# A helical minibinder at the surface of a bacterial nitroreductase

The starting design was a 70-residue, three-helix minibinder that lay against a bacterial nitroreductase mainly through its third helix. All structures and binding outcomes here were predicted by computer from a model's assessment of the interface, and none was measured.

Target sequence: MADTELAPNLPQWMKDHAERYLSSGGTDGHIYTLSRPGAPEITVPSLLLTTAGRKSGQRYLFPLFYGRTGGSYFVIASKGGAPEHPGWYRNILANPEVVIQVGTETMPAKARTATGEERARLWQQAVEFFPPYADYKVKAGEREIPVVVLDPVR

Starting binder sequence: HMTPAERRLEALYERFERLYDADASDEALEAAEREIVRVIRENGLTQDAIEGVAFLVGYMLWARREARRR

This is the structural model for those sequences.
């Protein structure tokens, strides 16, 4: 982890979240609460995903909300209407061996893109725990937002 | 130490927040988002930065719609 950097240029709230998660060893930050006046509170679990940069090998850390599927986790490579995949998703396409921190547990995992009925089911679960994803789907148009399953390595 | 591009990006995030707090239209907020994305692309900033912007904007627009229903 000494060679791992937080993904650059993130909004301050994401930087603050990741920093609390790291500095507490995962006792703060695992459950994240989003609140704005007049809107329903969203409470959602988050993990820290570490990938190897496909060009440099530099390890980058990105905070993501996640869901569970069996003994695995899944995350959404959303763009909110942007036309390109996130950098971390492109990194895992080149090297699917990642590290995840889920709460206080850090473990290696293997990433894979869900397809077909698996993707559809997990996408619906994602919209349930984080409703704004439905708006991202509309903005993405023809581009299908990837659902990534993270299978822990025992 | 931030680069000039990073300082401009931060200023654009702050502008989005001000527009949101002033109850600007969805069209104005979406235009502000497009400007943020454009600056990221023109200055070679990472796609993770774009993901962060998209996440922030999507959540804030959703929250405003929910607040208006209540």

Helix 3 began beside target residues Pro86 to Trp88, crossed an aromatic patch formed by the target's Trp13, Phe65 and Phe130, and ended along the target loop carrying Arg36 and Pro40. Helix 1 and the binder loop preceding helix 3 met the target's N-terminal segment, while helix 2 contributed a salt bridge from Glu33 to target Lys139.

## Around target Arg36 and Trp13

Round 1 introduced p.Met60Ala in helix 3, which was predicted to be tolerated. The methionine had only grazed target Arg36, whereas the alanine settled against it. The long side chain apparently added little in this setting, and with no overall gain the starting design was retained.

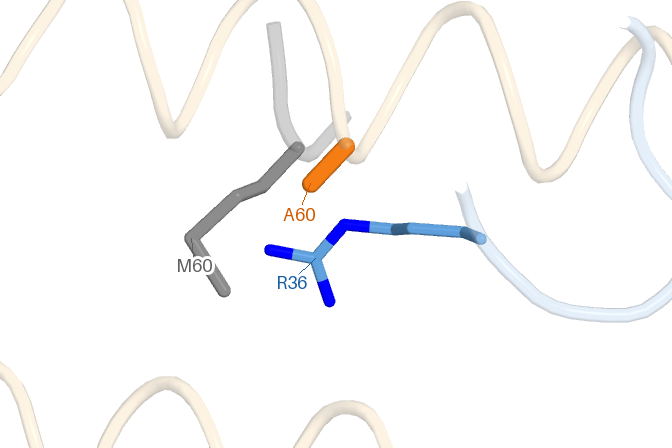
The p.Met60Ala mutation beside target Arg36, with the old side chain in gray, the new one in orange and the target in blue. These views use one predicted model apiece and draw its polar contacts as dashes; some don't hold up in repeat predictions, and the text doesn't count them.

In round 2, p.Tyr20Ile in helix 1 left predicted affinity about the same and was not kept. The tyrosine ring had rested on target Arg36, which the shorter isoleucine scarcely reached. New hydrogen bonds elsewhere, to target Pro8 and Trp13, may have compensated.

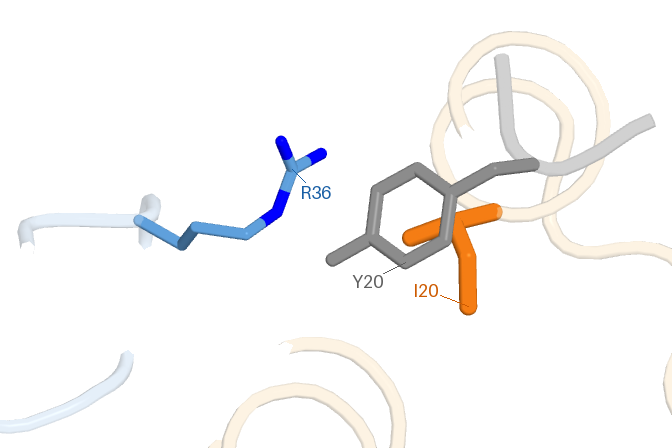
The p.Tyr20Ile mutation beside target Arg36.

Round 3, p.Leu56Phe in the middle of helix 3, brought neither a predicted gain nor a loss. Both side chains lay against target Trp13, suggesting that its indole ring accepted aliphatic and aromatic partners alike. Leucine stayed.

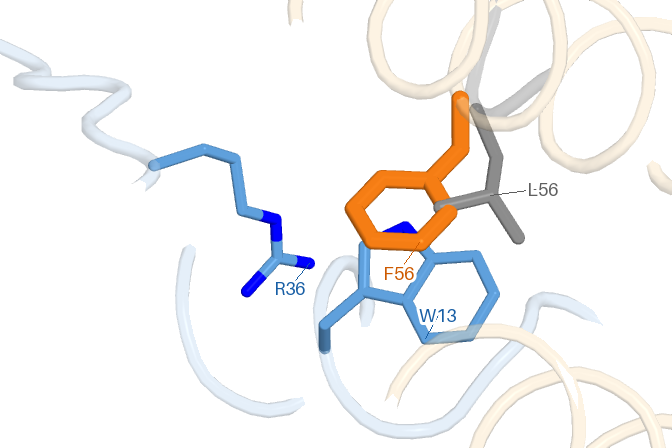
The p.Leu56Phe mutation with target Trp13 and Arg36.

One helical turn earlier, p.Gly52Met was expected to reduce affinity in round 4. The glycine had sat at the edge of contact with target Pro11 and Met14, and the variant could not be placed reliably. Glycine allows a helix to approach a surface closely, so there may have been no room for methionine.

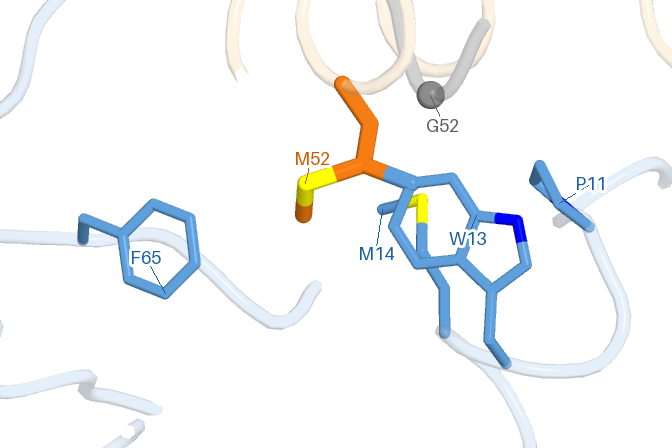
The p.Gly52Met mutation among target Pro11, Trp13, Met14 and Phe65.

## The two ends of helix 3

Round 5 made p.Arg65Glu near the C-terminal end of the helix, at a predicted loss. The arginine had formed a salt bridge with target Asp135. No dependable pose emerged for the variant, but reversing the charge would be expected to turn that attraction into repulsion between two carboxylates.

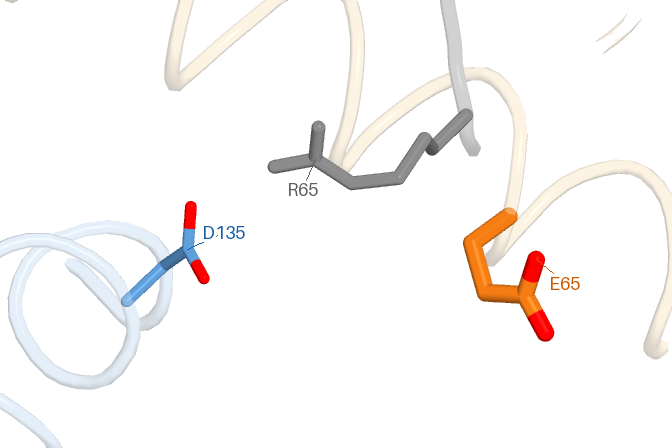
The p.Arg65Glu mutation beside target Asp135.

In round 6, p.Thr46Ile, in the loop leading into helix 3, was predicted to be damaging. Threonine had leaned on target Pro8, while the placement of the isoleucine variant was uncertain. Isoleucine keeps threonine's branching at the β-carbon but replaces the hydroxyl with a larger nonpolar group, a combination that perhaps suited this loop poorly.

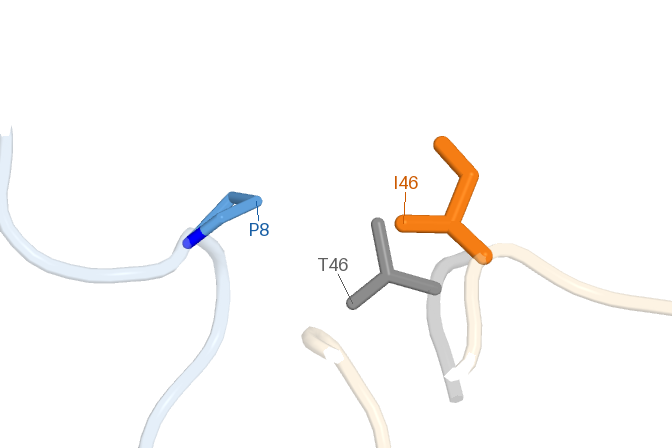
The p.Thr46Ile mutation beside target Pro8.

The neighbouring mutation p.Leu45Thr was predicted to be neutral in round 7. Leucine had only brushed target Asn9, and threonine made no consistent contact, so little seemed to depend on this side chain. The starting design remained the best design so far.

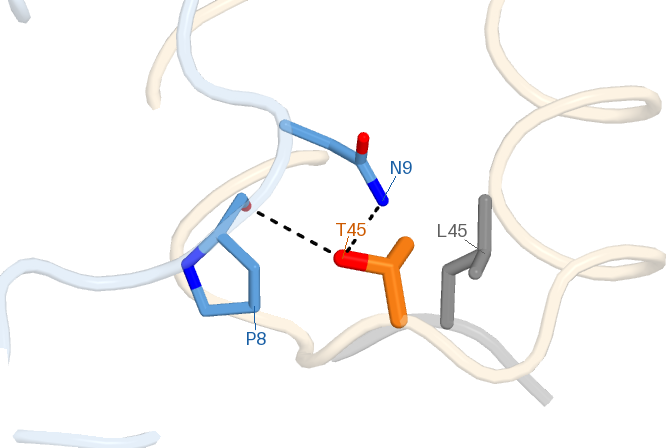
The p.Leu45Thr mutation near target Pro8 and Asn9.

## The binding faces of helices 3 and 1

Round 8 placed p.Glu51Tyr in helix 3 and gave a predicted loss. The glutamate had fitted among target Phe62, Ser78 and Pro86, forming a hydrogen bond with the serine. The variant had no trustworthy pose, but a rigid ring plausibly could not copy the fit of a flexible chain with a polar tip.

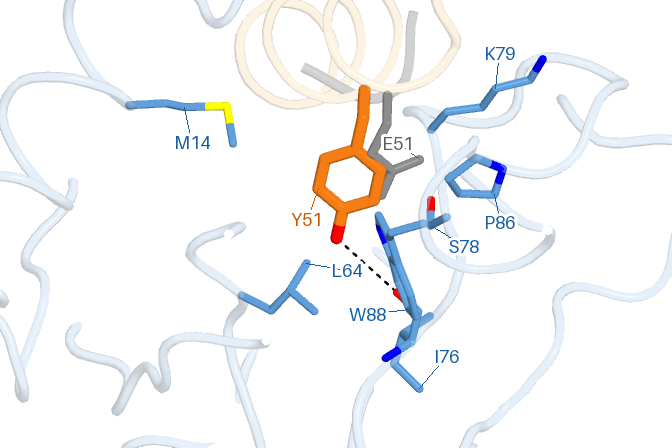
The p.Glu51Tyr mutation with target residues including Ser78, Lys79, Pro86 and Trp88.

In round 9, p.Tyr59Leu, further along the same helix, was expected to reduce affinity sharply. Tyrosine had contacted target Leu34, Arg36, Ile42 and Phe130 while hydrogen bonding to the backbone of target Ser35. Leucine is hydrophobic but lacks both the broad ring and the hydroxyl. It probably could not span this site, although no reliable structure was obtained to show it.

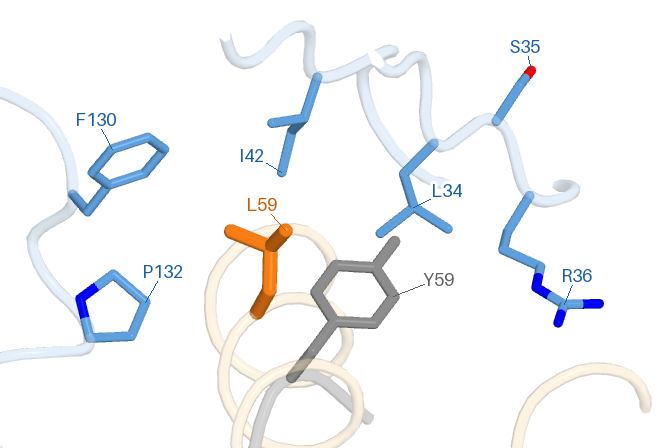
The p.Tyr59Leu mutation among target Leu34, Ser35, Arg36, Ile42, Phe130 and Pro132.

At the start of helix 3, p.Gln47Tyr was predicted to be damaging in round 10. Glutamine had touched target Glu84 and Pro86 and formed a hydrogen bond with the glutamate. Tyrosine lay against target His85 and Pro86 without that bond, and binder Ala54 lost touch with target Gly80. The ring's packing seemingly did not repay these losses.

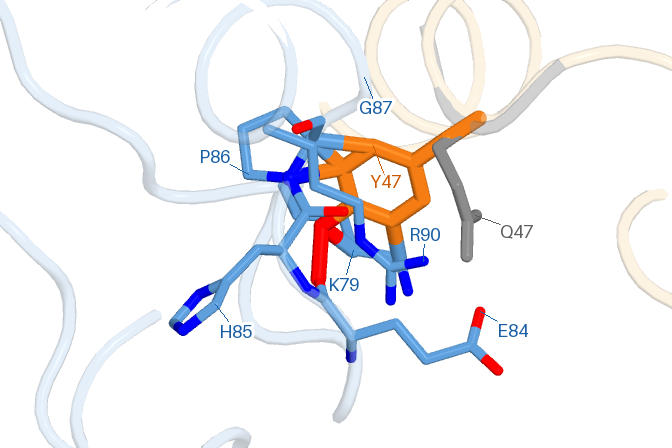
The p.Gln47Tyr mutation with target residues including Glu84, His85 and Pro86.

Round 11 tested p.Tyr13Trp in helix 1, with essentially no change in predicted affinity. The binder's tyrosine had rested on target Pro11, whereas the tryptophan found no lasting partner. That contact may have been dispensable, or offset by a new hydrogen bond from binder Thr46 to the backbone of target Pro8. Tyrosine was retained.

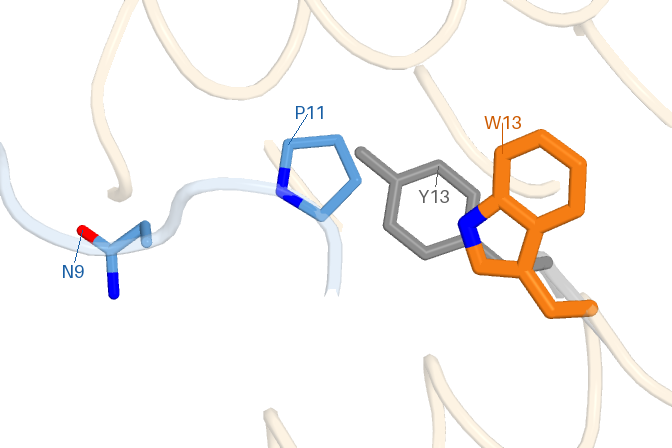
The binder mutation p.Tyr13Trp near target Asn9 and Pro11.

In round 12, p.Ala63Glu in helix 3 produced a large predicted loss. The alanine had nestled against target Arg36, and the variant could not be positioned with confidence. Although glutamate might look like a natural partner for arginine, a salt bridge needs space and suitable geometry, and this spot may have had room for little beyond a methyl group. The starting design was still the best design so far.

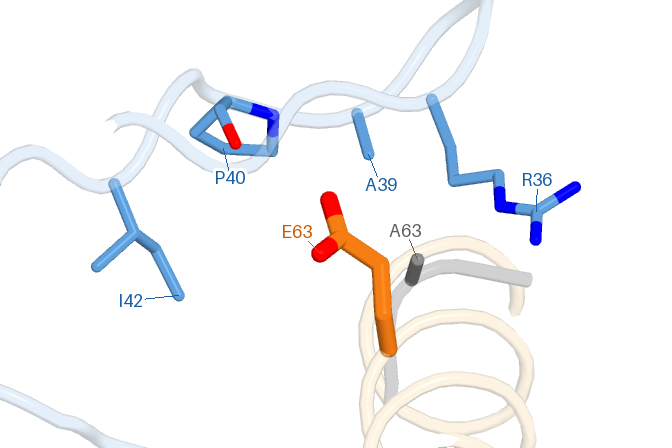
The p.Ala63Glu variant laid onto the earlier design's pose, with target Arg36, Ala39, Pro40 and Ile42.

## The target's N-terminal segment and aromatic patch

Round 13 returned to the binder loop with p.Thr46Asn, which was expected to enhance affinity. Where threonine had simply touched target Pro8, asparagine contacted both Pro8 and Asn9, formed a hydrogen bond to the Pro8 backbone, and used its own backbone to bond with Asn9. Binder Tyr13 and Ala49 also gained contact with target Leu10, although binder Tyr59 and Ala63 gave up some interactions.

Asparagine often suits the position just before a helix. Unlike threonine and isoleucine, it is unbranched at the β-carbon, which may have let the loop fit the target more closely. The mutation was carried forward.

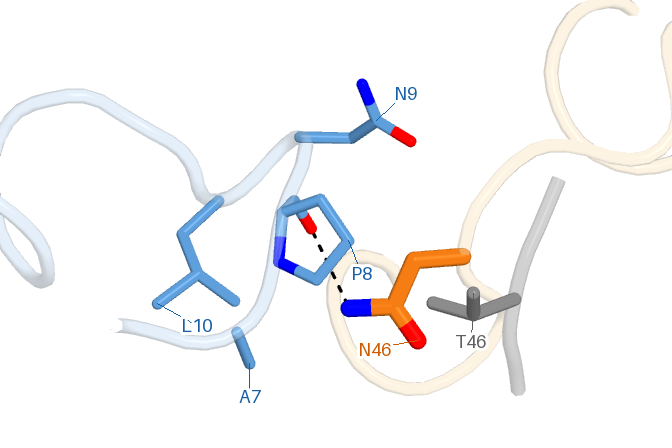
The p.Thr46Asn mutation alongside target Ala7, Pro8, Asn9 and Leu10.

On that background, round 14 added p.Phe55Thr in the middle of helix 3, and it was predicted to be highly advantageous. Phenylalanine had contacted target Trp13, Phe65, Phe130 and Tyr136, and the much smaller threonine kept all but Tyr136. Target Arg36 also changed partners, losing binder Tyr20 and Asp21 but gaining a salt bridge with binder Asp23 and a hydrogen bond from binder Tyr59 to its backbone.

An aromatic patch does not necessarily call for another ring. The phenylalanine may have overfilled this one, with threonine allowing the helix to seat better, though the contacts alone did not explain the size of the gain. The double mutant became the best design so far.

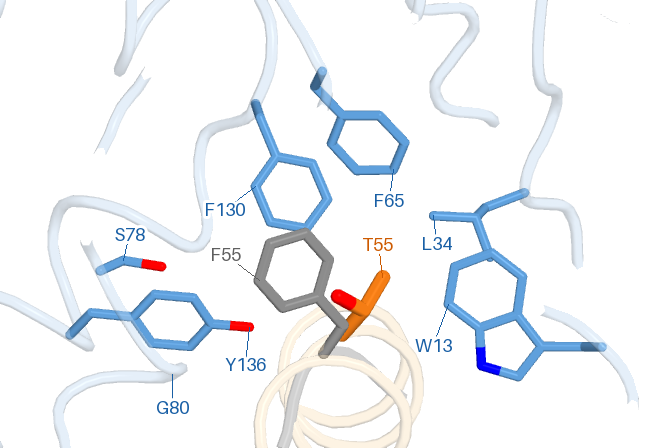
The p.Phe55Thr mutation with target residues including Trp13, Phe65, Phe130 and Tyr136.

## Either side of the aromatic patch

Round 15 applied p.Met60Ala to the double mutant, where it gave a predicted loss. In this design the methionine lay properly against target Arg36, having only grazed it in the starting design. Alanine still touched the arginine but presumably covered less of it, and methionine was kept. A mutation tolerated in one background had thus become costly in another.

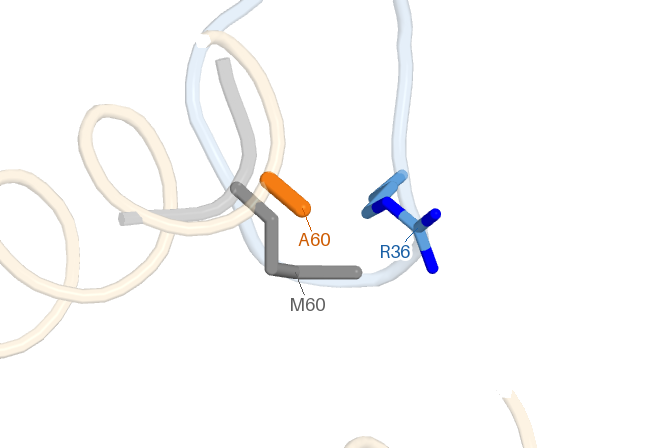
The p.Met60Ala mutation of round 15 beside target Arg36.

In round 16, p.Asp48Tyr in the first turn of helix 3 was predicted to be severely damaging. The aspartate had formed hydrogen bonds with the backbone of target Gly87 and Trp88, a role well suited to a compact carboxylate facing amide NH groups. Tyrosine reached further, touching target Ala7 and Tyr60 and bonding with target Asn91, but it lost both backbone bonds. Binder Glu6, Leu45 and Asn46 also lost their links to target Asn9. Broader contact was apparently a poor substitute for precise polar pairing, and aspartate stayed.

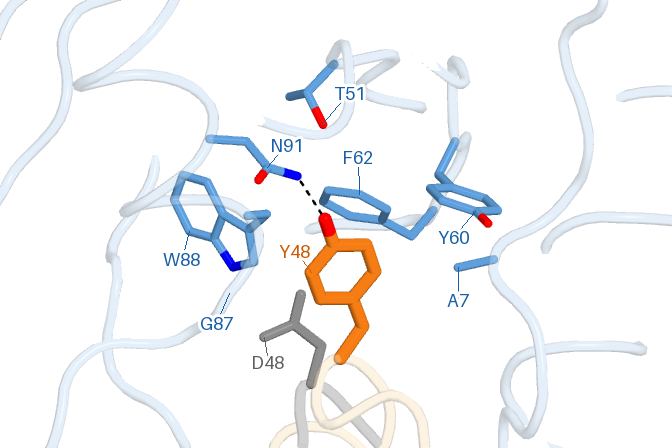
The p.Asp48Tyr mutation with target residues including Tyr60, Phe62, Gly87, Trp88 and Asn91.

## The binder's loop and N-terminus

Round 17 tried p.Asn46Phe, which was predicted to be tolerated but offered no advantage and was not kept. Phenylalanine lost the hydrogen bond to target Pro8, preserved the bond from its own backbone to target Asn9, and extended over target Ala7, Tyr60 and Phe62. The added packing may have balanced the missing bond. This result also suggested that isoleucine's earlier difficulty lay in its shape, since a larger nonpolar residue was accommodated here, albeit in a different background.

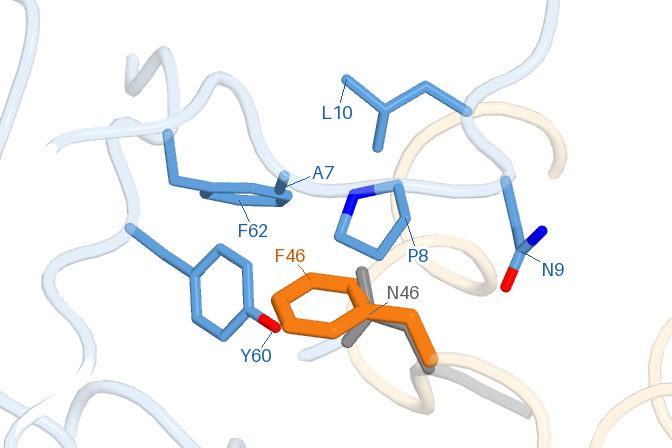
The p.Asn46Phe mutation with target Ala7 to Leu10, Tyr60 and Phe62.

In round 18, p.Ala5Pro near the start of helix 1 made no appreciable difference to predicted affinity. Neither residue engaged the target consistently, and proline is generally accepted more readily in a helix's first turn than in its middle. Alanine was retained.

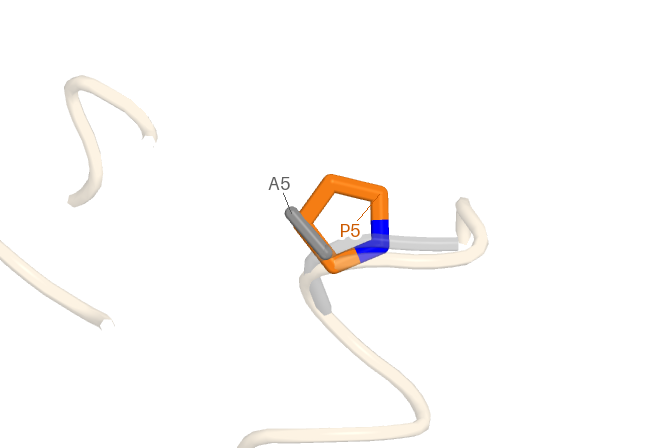
The p.Ala5Pro mutation, with no target residue close enough to be drawn.

## What the target asked of a binder

The best design overall was that of round 14, carrying p.Thr46Asn and p.Phe55Thr. It ranked far above the starting design in predicted binding, and its interface was modelled with confidence.

Final binder sequence: HMTPAERRLEALYERFERLYDADASDEALEAAEREIVRVIRENGLNQDAIEGVATLVGYMLWARREARRR

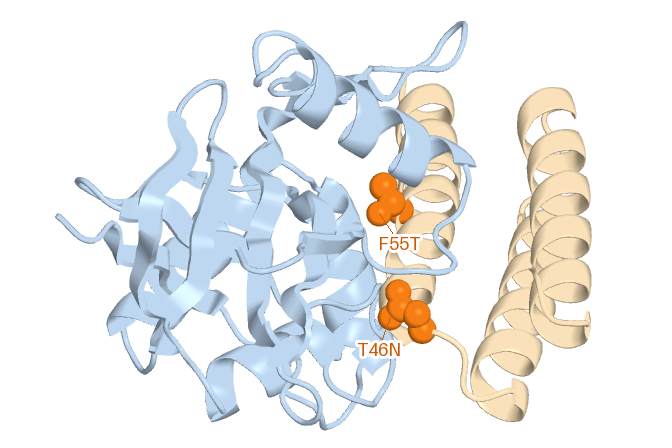
The whole final complex, with the target in pale blue, the binder in pale orange and the side chains that differ from the start as orange spheres.

The predictions favored an interface carried by helix 3 and the loop before it. At one end, they preferred polar binder residues: Gln47, Glu51 and especially Asp48, which paired with the backbone of target Gly87 and Trp88. Binder position 46 did best without β-branching, as asparagine or phenylalanine, with its backbone bonded to target Asn9. Near target Trp13, they favored small binder residues, Gly52 and Thr55, beside a hydrophobic leucine or phenylalanine at position 56. Further along, they favored binder Tyr59, Met60 and a small Ala63 by the target's Arg36 loop, and a positive Arg65 opposite target Asp135.

The changes to avoid, by these predictions, were tyrosine at binder positions 47, 48 or 51, isoleucine at 46, bulk at 52 or 55, glutamate at 63 or 65, and smaller side chains at 59 or, once it lay against target Arg36, at 60. Binder positions 5, 13, 20 and 45 tolerated the single alternative tried at each.